# Swapping residues on a minibinder against a thioesterase

The target was a thioesterase from Pseudomonadota, possibly one domain of a larger protein.

Target sequence: MSDWVKTFRGVVLASEYDAASHMNSRMYVSRFDQATWLLLHAIGLTPTTMKERRLRVAIVRQNFQFMRELRGGELVQVRSGFLAVGDKYFRFLHQMFDDEGGAMLATCDSVAVQAALDTSQSVPLEAALRERAKAHLVTDNRPEGALPG

Starting binder: DDEDEELDELADKFVKVLRKIREFDPDDEESIEEVYQLMLEFINRTGSKSLAQFFLNNLFERYGPKSKLAKQFLRFLDDNYLKAR

The 85-residue helical binder lay across the target's strands. Its first helix set L7, L10, A11 and F14 against a largely hydrophobic patch including target A58, V60, Y89, V111 and V113, with salt bridges to R61, K88 and R91 alongside. Binder T46 and the following loop hydrogen-bonded to the strand carrying target I59 to Q62.

All structures and rankings here were computed, and no affinity was measured. Each design was made from the running best and compared with it. Swaps always name binder residues, and the partners they touch belong to the target.

## Design 1

In L7→I/L10→I/T46→G, the leucines had covered target Y89, R91, V111, V60 and R61, while T46 had hydrogen-bonded to V60 and Q62. The design ranked far lower and could not be docked reliably. With three interface residues changed together, the cause was unclear.

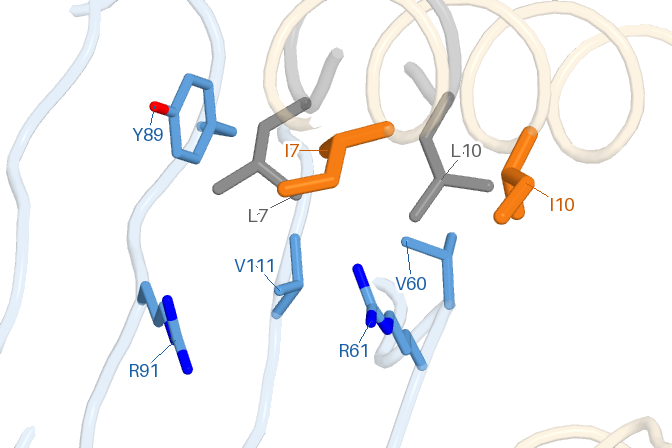
L7→I and L10→I near target V60, R61, Y89, R91 and V111, with old side chains gray, new ones orange and target residues blue. Here and below, any dashes link polar atoms that lie close in one sampled model; a bond that most other predictions lack is treated as absent in the text.

## Design 2

A11→V/R22→K changed an alanine resting on target V113 and an arginine grazing L117, D118 and S120. It ranked higher and became the running best. V11 reached K88 and Y89 as well as V113, while K22 stayed peripheral. Valine's extra methyl groups may have filled space that alanine left open.

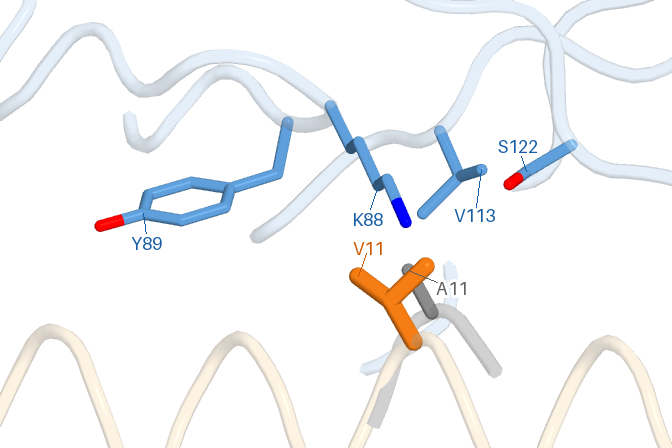
A11→V beside target K88, Y89, V113 and S122.

## Design 3

Before S50→T/F60→A/E61→D, S50 had brushed target I59 and Q62, F60 had no lasting partner, and E61 had formed a salt bridge with R56. The ranking rose, and all three swaps were kept. The binder shifted, T50 settled against I59, and V11 gained target A115. Better packing possibly outweighed the loss of salt bridges to R56 and R91.

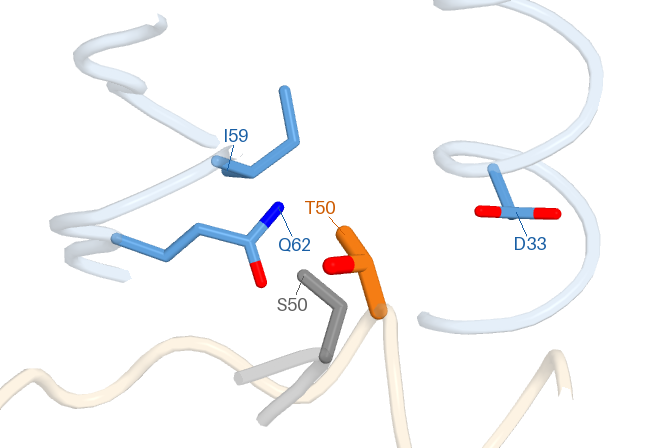
S50→T with target D33, I59 and Q62.

## Design 4

L7→M/L18→I/T46→V replaced residues touching target Y89 and V113, R56, and V60 and Q62, respectively. It fell far below the running best, with no dependable placement. Valine has threonine's shape without its hydroxyl, but either leucine swap could also have been responsible.

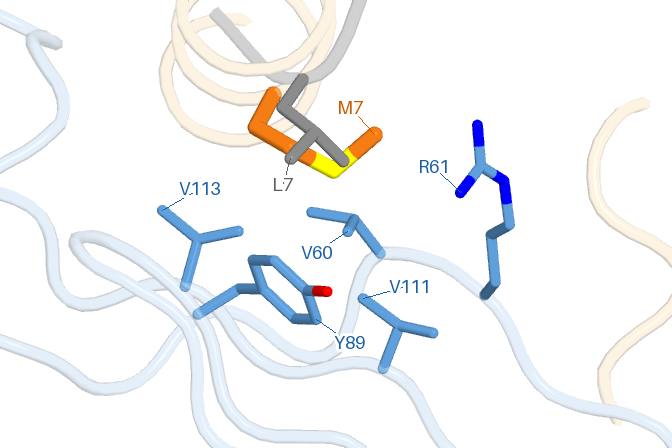
L7→M laid onto the earlier pose, near target V60, Y89, V111 and V113.

## Design 5

E6→I/V11→Q/F14→V altered a salt bridge to target R61, a valine against V113, A115 and Q121, and a ring over A58. This design ranked much lower, and its position was uncertain. A polar glutamine and a smaller residue at 14 probably covered the hydrophobic patch poorly.

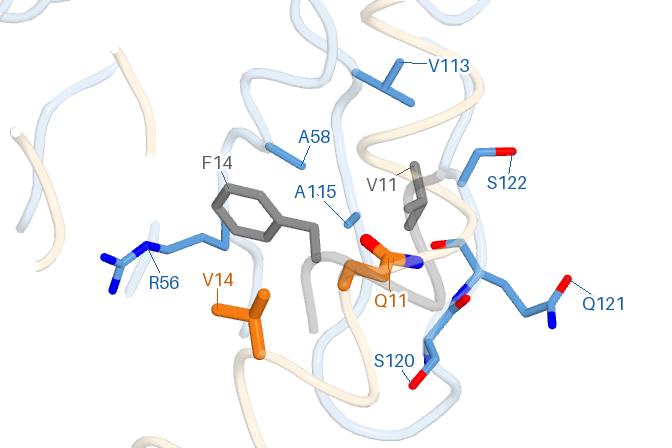
V11→Q and F14→V laid onto the earlier pose, near target A58, V113, A115 and Q121.

## Design 6

For L10→V/Q53→I/L74→I, the old partners were target V60, then S30 and D33, then R26. The ranking was essentially unchanged, so the running best stayed. V10 still met V60, I53 lay against V29 and D33, and I74 only skimmed R26. Added hydrophobic contact may have offset the lost bridge from binder E6 to R61.

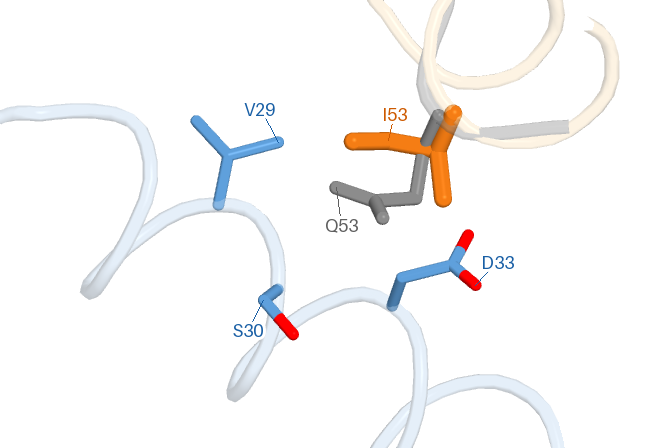
Q53→I with target V29, S30 and D33.

## Design 7

D8→R/K49→R/D78→G involved a hydrogen bond to target S122, a lysine lying on V29 and F64 with its backbone bonded to Q62, and a contact with H22. The result ranked far lower. None of the new residues held on to the target. Reversing a charge or putting flexible glycine in a helix could have contributed.

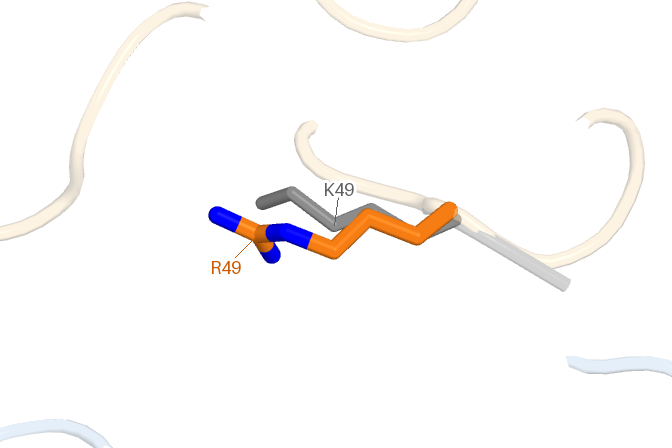
K49→R with the old binder laid onto the new pose, and no target residue close enough to draw.

## Design 8

L18→A/K49→R/F54→Y changed the same lysine, along with a leucine against target R56 and a phenylalanine just reaching it. The design ranked about level and was not kept. A18 and Y54 had no stable partners, but R49 preserved the lysine's contacts. Arginine could therefore fit here, and probably did not explain design 7 by itself.

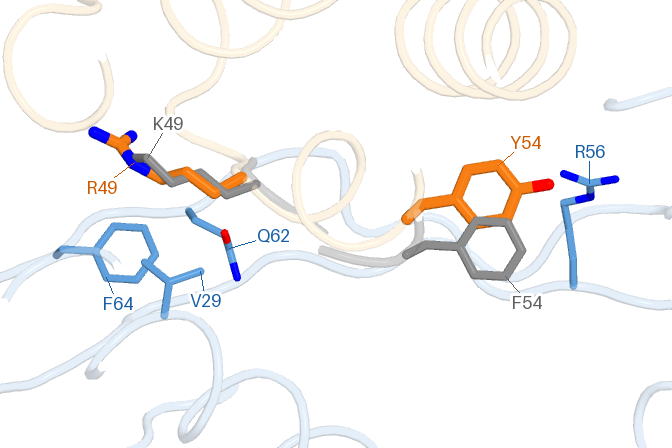
K49→R and F54→Y with target V29, R56, Q62 and F64.

## Design 9

In L7→I/L56→V/N57→D/N58→M, only L7 had been in regular contact, with target Y89 and V113. This ranked higher and became the running best. In a different pose, I7 met R61, Y89 and V111, and M58 reached L117 and S120. Methionine's long nonpolar chain plausibly extended the interface, although no swap was tested alone.

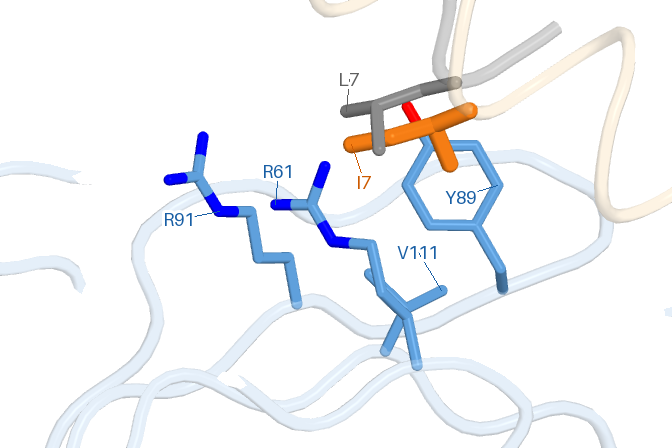
L7→I with the old binder laid onto the new pose, near target R61, Y89, R91 and V111.

## Design 10

Ahead of D8→N/L10→I/V15→I/D61→P, D8 and V15 had grazed target Y89 and S122, and L10 had leaned on R61. D61 now bridged to R54 and touched L117. The ranking dropped sharply. Both isoleucines gained contacts, but P61 had none and binder K49 lost its hold. Proline removed the charge and may have distorted the third helix.

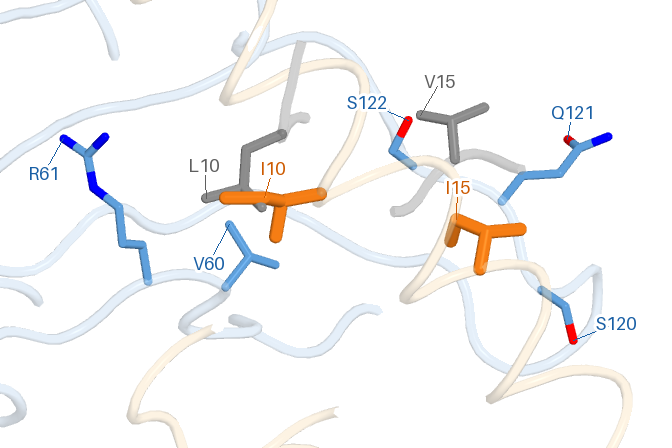
L10→I and V15→I with target V60, R61, S120, Q121 and S122.

## Design 11

E6→F/T46→G changed a glutamate that by now lacked a regular partner and the threonine against target V60 and Q62. It ranked far lower, and no trustworthy pose emerged. Glycine leaves no side chain to cover V60, though the bulky phenylalanine could also have interfered.

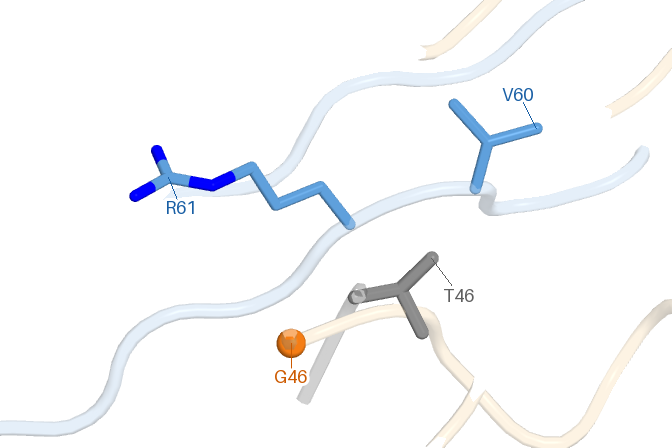
T46→G beside target V60 and R61.

## Design 12

With F42→Y/F54→K/R62→Q, F42 had rested on target V60, F54 had spread over R56, A58, A115 and L117, and R62 had skirted D118 and S120. The design landed much lower, without a reliable placement. Lysine likely suited the ring's nonpolar site badly, especially beside positive R56, but the other swaps may have contributed.

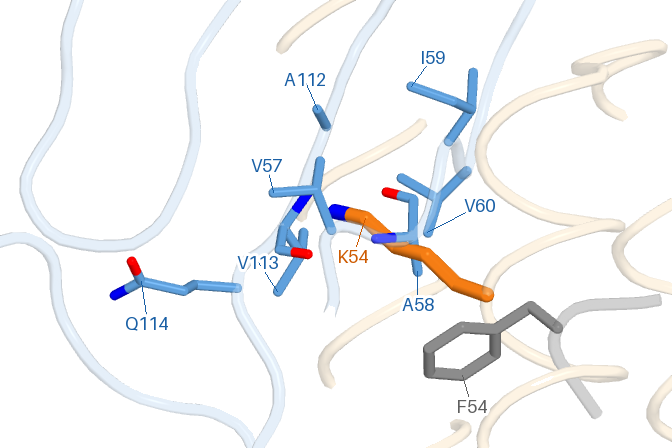
F54→K laid onto the earlier pose, near target V57, A58, I59, V60 and V113.

## Design 13

T46→G/R85→Q paired the threonine at target V60 and Q62 with a terminal arginine that had no stable contact. It ranked far lower. G46 only brushed R61 and Q62, and binder F42 also left V60. Since Q85 remained off the interface, the glycine was the likelier cause.

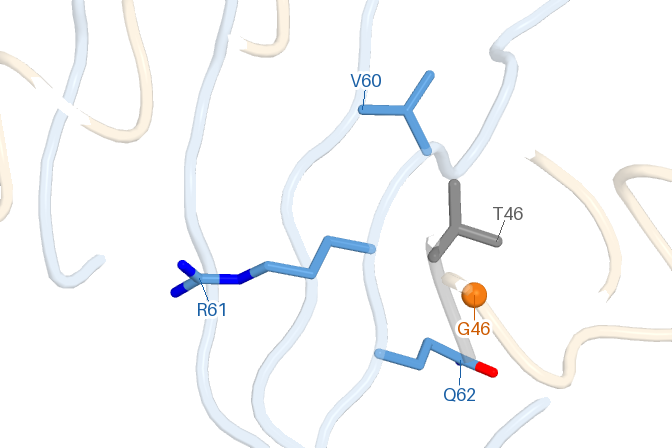
T46→G with target V60, R61 and Q62.

## Design 14

T46→G/F73→L combined that threonine swap with one at a phenylalanine outside the interface. A steep fall in rank followed. The binder shifted, and G46 lacked the backbone bond to target Q62. Glycine can form such a bond, so its flexibility may have loosened the end of the helix.

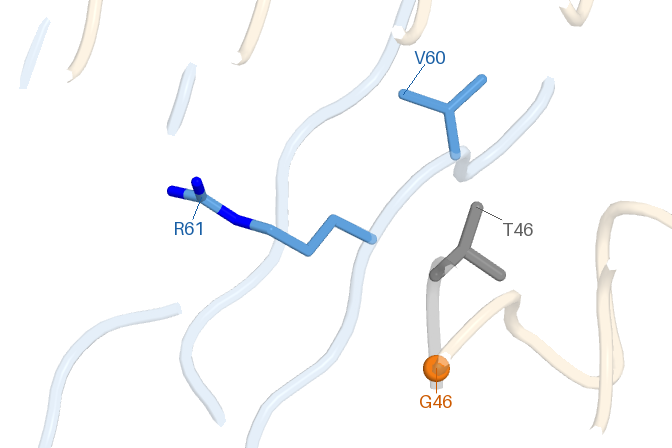
T46→G near target V60 and R61.

## Design 15

In L38→A/T46→G, L38 had no regular partner, while T46 had held target V60 and Q62. This too ranked far lower. Binder S48 gained a backbone bond to V60, but G46 made only glancing contact and K49 lost target V29. The rearranged loop apparently could not compensate.

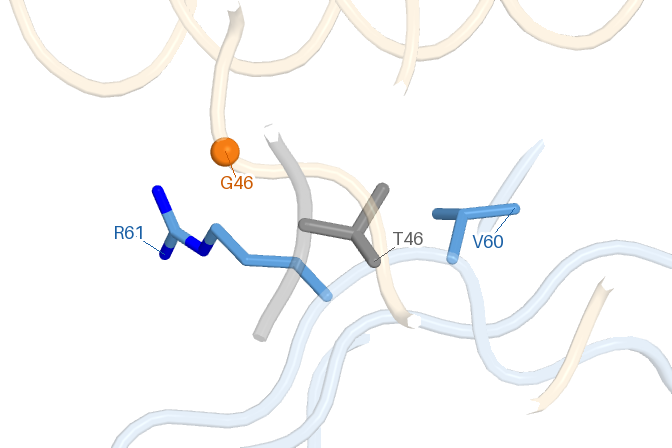
T46→G alongside target V60 and R61.

## Design 16

L10→I/I32→V/L82→Y changed a leucine against target R61 and two residues without lasting contacts. It ranked higher, and the swaps were carried forward. I10 touched both V60 and R61, binder E6 regained its bridge to R61, and V32 and Y82 stayed clear. Branched isoleucine may have fitted the strand better, though designs 1 and 10 showed that it was no guarantee.

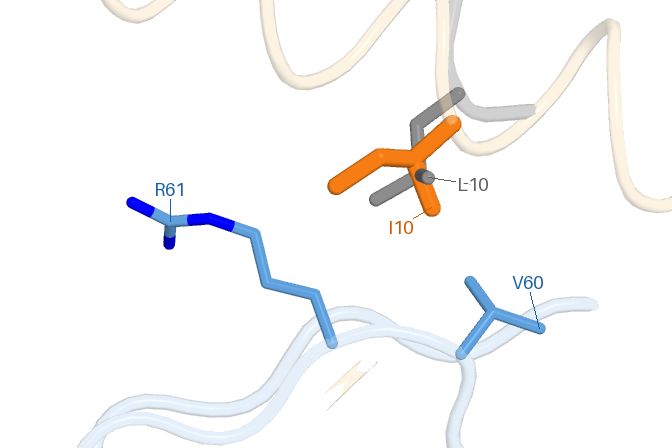
L10→I with target V60 and R61.

## Design 17

Before S31→A/T46→G/R62→N, S31 had been off the interface, T46 had held target V60 and Q62, and R62 had grazed D118 and S120. The ranking was far lower. N62 hydrogen-bonded to S120, but binder S48 and K49 lost their bonds to the target strand. Removing the threonine probably loosened the neighboring loop.

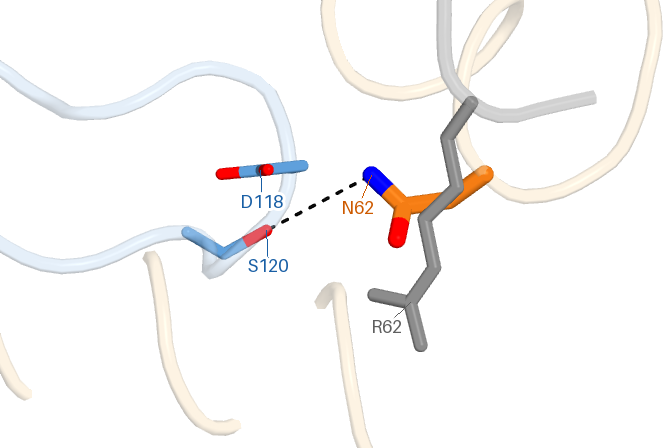
R62→N with target D118 and S120.

## Design 18

E33→Q/A52→P/L69→V changed three residues with no consistent target partners. It ranked far below the running best. The new residues made no contacts either, yet the binder shifted and I7 left target R61 and R91. Direct contacts explained little, but proline may have distorted the third helix near the binding loop.

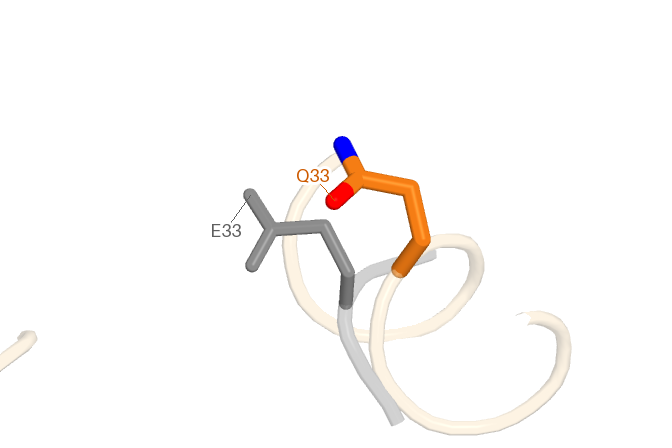
E33→Q with the old binder laid onto the new pose, and no target residue close enough to draw.

## Design 19

For E3→Q/R19→M/K22→E/F42→I, E3 had bridged to target R61 and R91 while lying near negative D109. R19 and K22 had skimmed the S120 region, and F42 had covered V60. The design ranked far lower. Q3 just reached R91, E22 stayed peripheral, and M19 and I42 had no stable contact. Losing the bridges and the ring probably outweighed any relief from repulsion by D109.

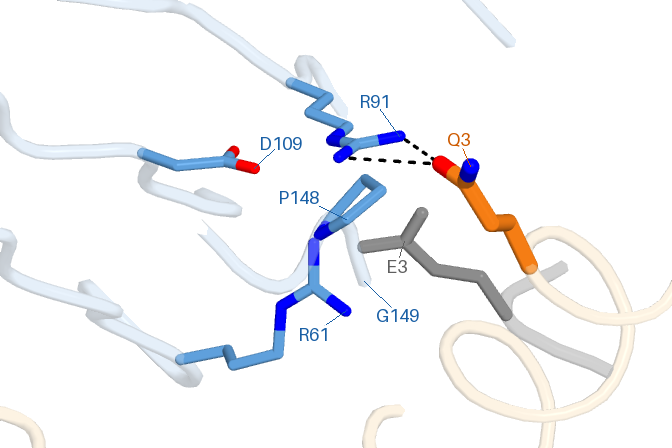
E3→Q with target R61, R91 and D109.

## The overall best

Design 16 was the overall best. It combined the swaps from designs 2, 3, 9 and 16 and ranked far higher than the start, with a confidently predicted interface.

Final binder: DDEDEEIDEIVDKFVKVLRKIKEFDPDDEESVEEVYQLMLEFINRTGSKTLAQFFVDMLADRYGPKSKLAKQFLRFLDDNYYKAR

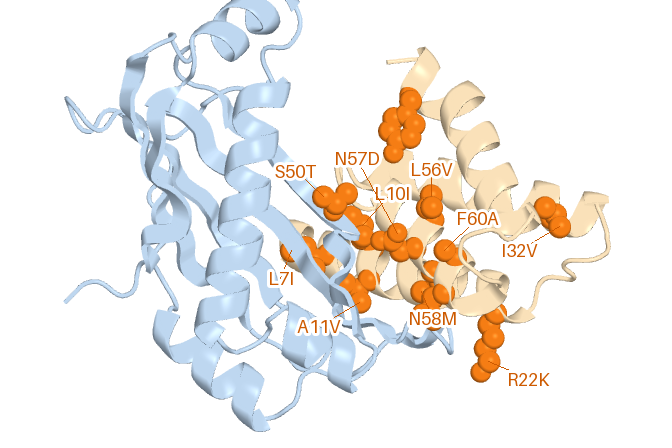
The final complex, with the target pale blue, the binder pale orange and side chains that differ from the start as orange spheres.

## What this target wants

The predictions favored nonpolar cover for the target's strands. Binder I7, I10, V11 and F14 supplied it around target A58, V60, Y89, V111 and V113, helped by the ring of F42 on V60. Aromatic F54 and the long, nonpolar M58 extended it toward target A115 and L117.

They also favored threonine at binder position 46, touching target V60 and pairing with the Q62 backbone. The adjoining loop needed its hydrogen bonds to that strand, and a long side chain at 49, lysine or arginine, could lie over target V29 and F64.

Around the rim, the favored charges complemented the target: binder E3 and E6 at R61, E3 also at R91, D12 at K88, D57 at R56 and D61 at R54.

The predictions argued most consistently against glycine at binder position 46, which accompanied a large drop every time. Helix prolines, polar replacements at 11 or 54, smaller residues at 14 or 42, and loss of the charge at 3 also appeared in much lower-ranked designs. Every swap came with others, so these position-by-position preferences remain inferences.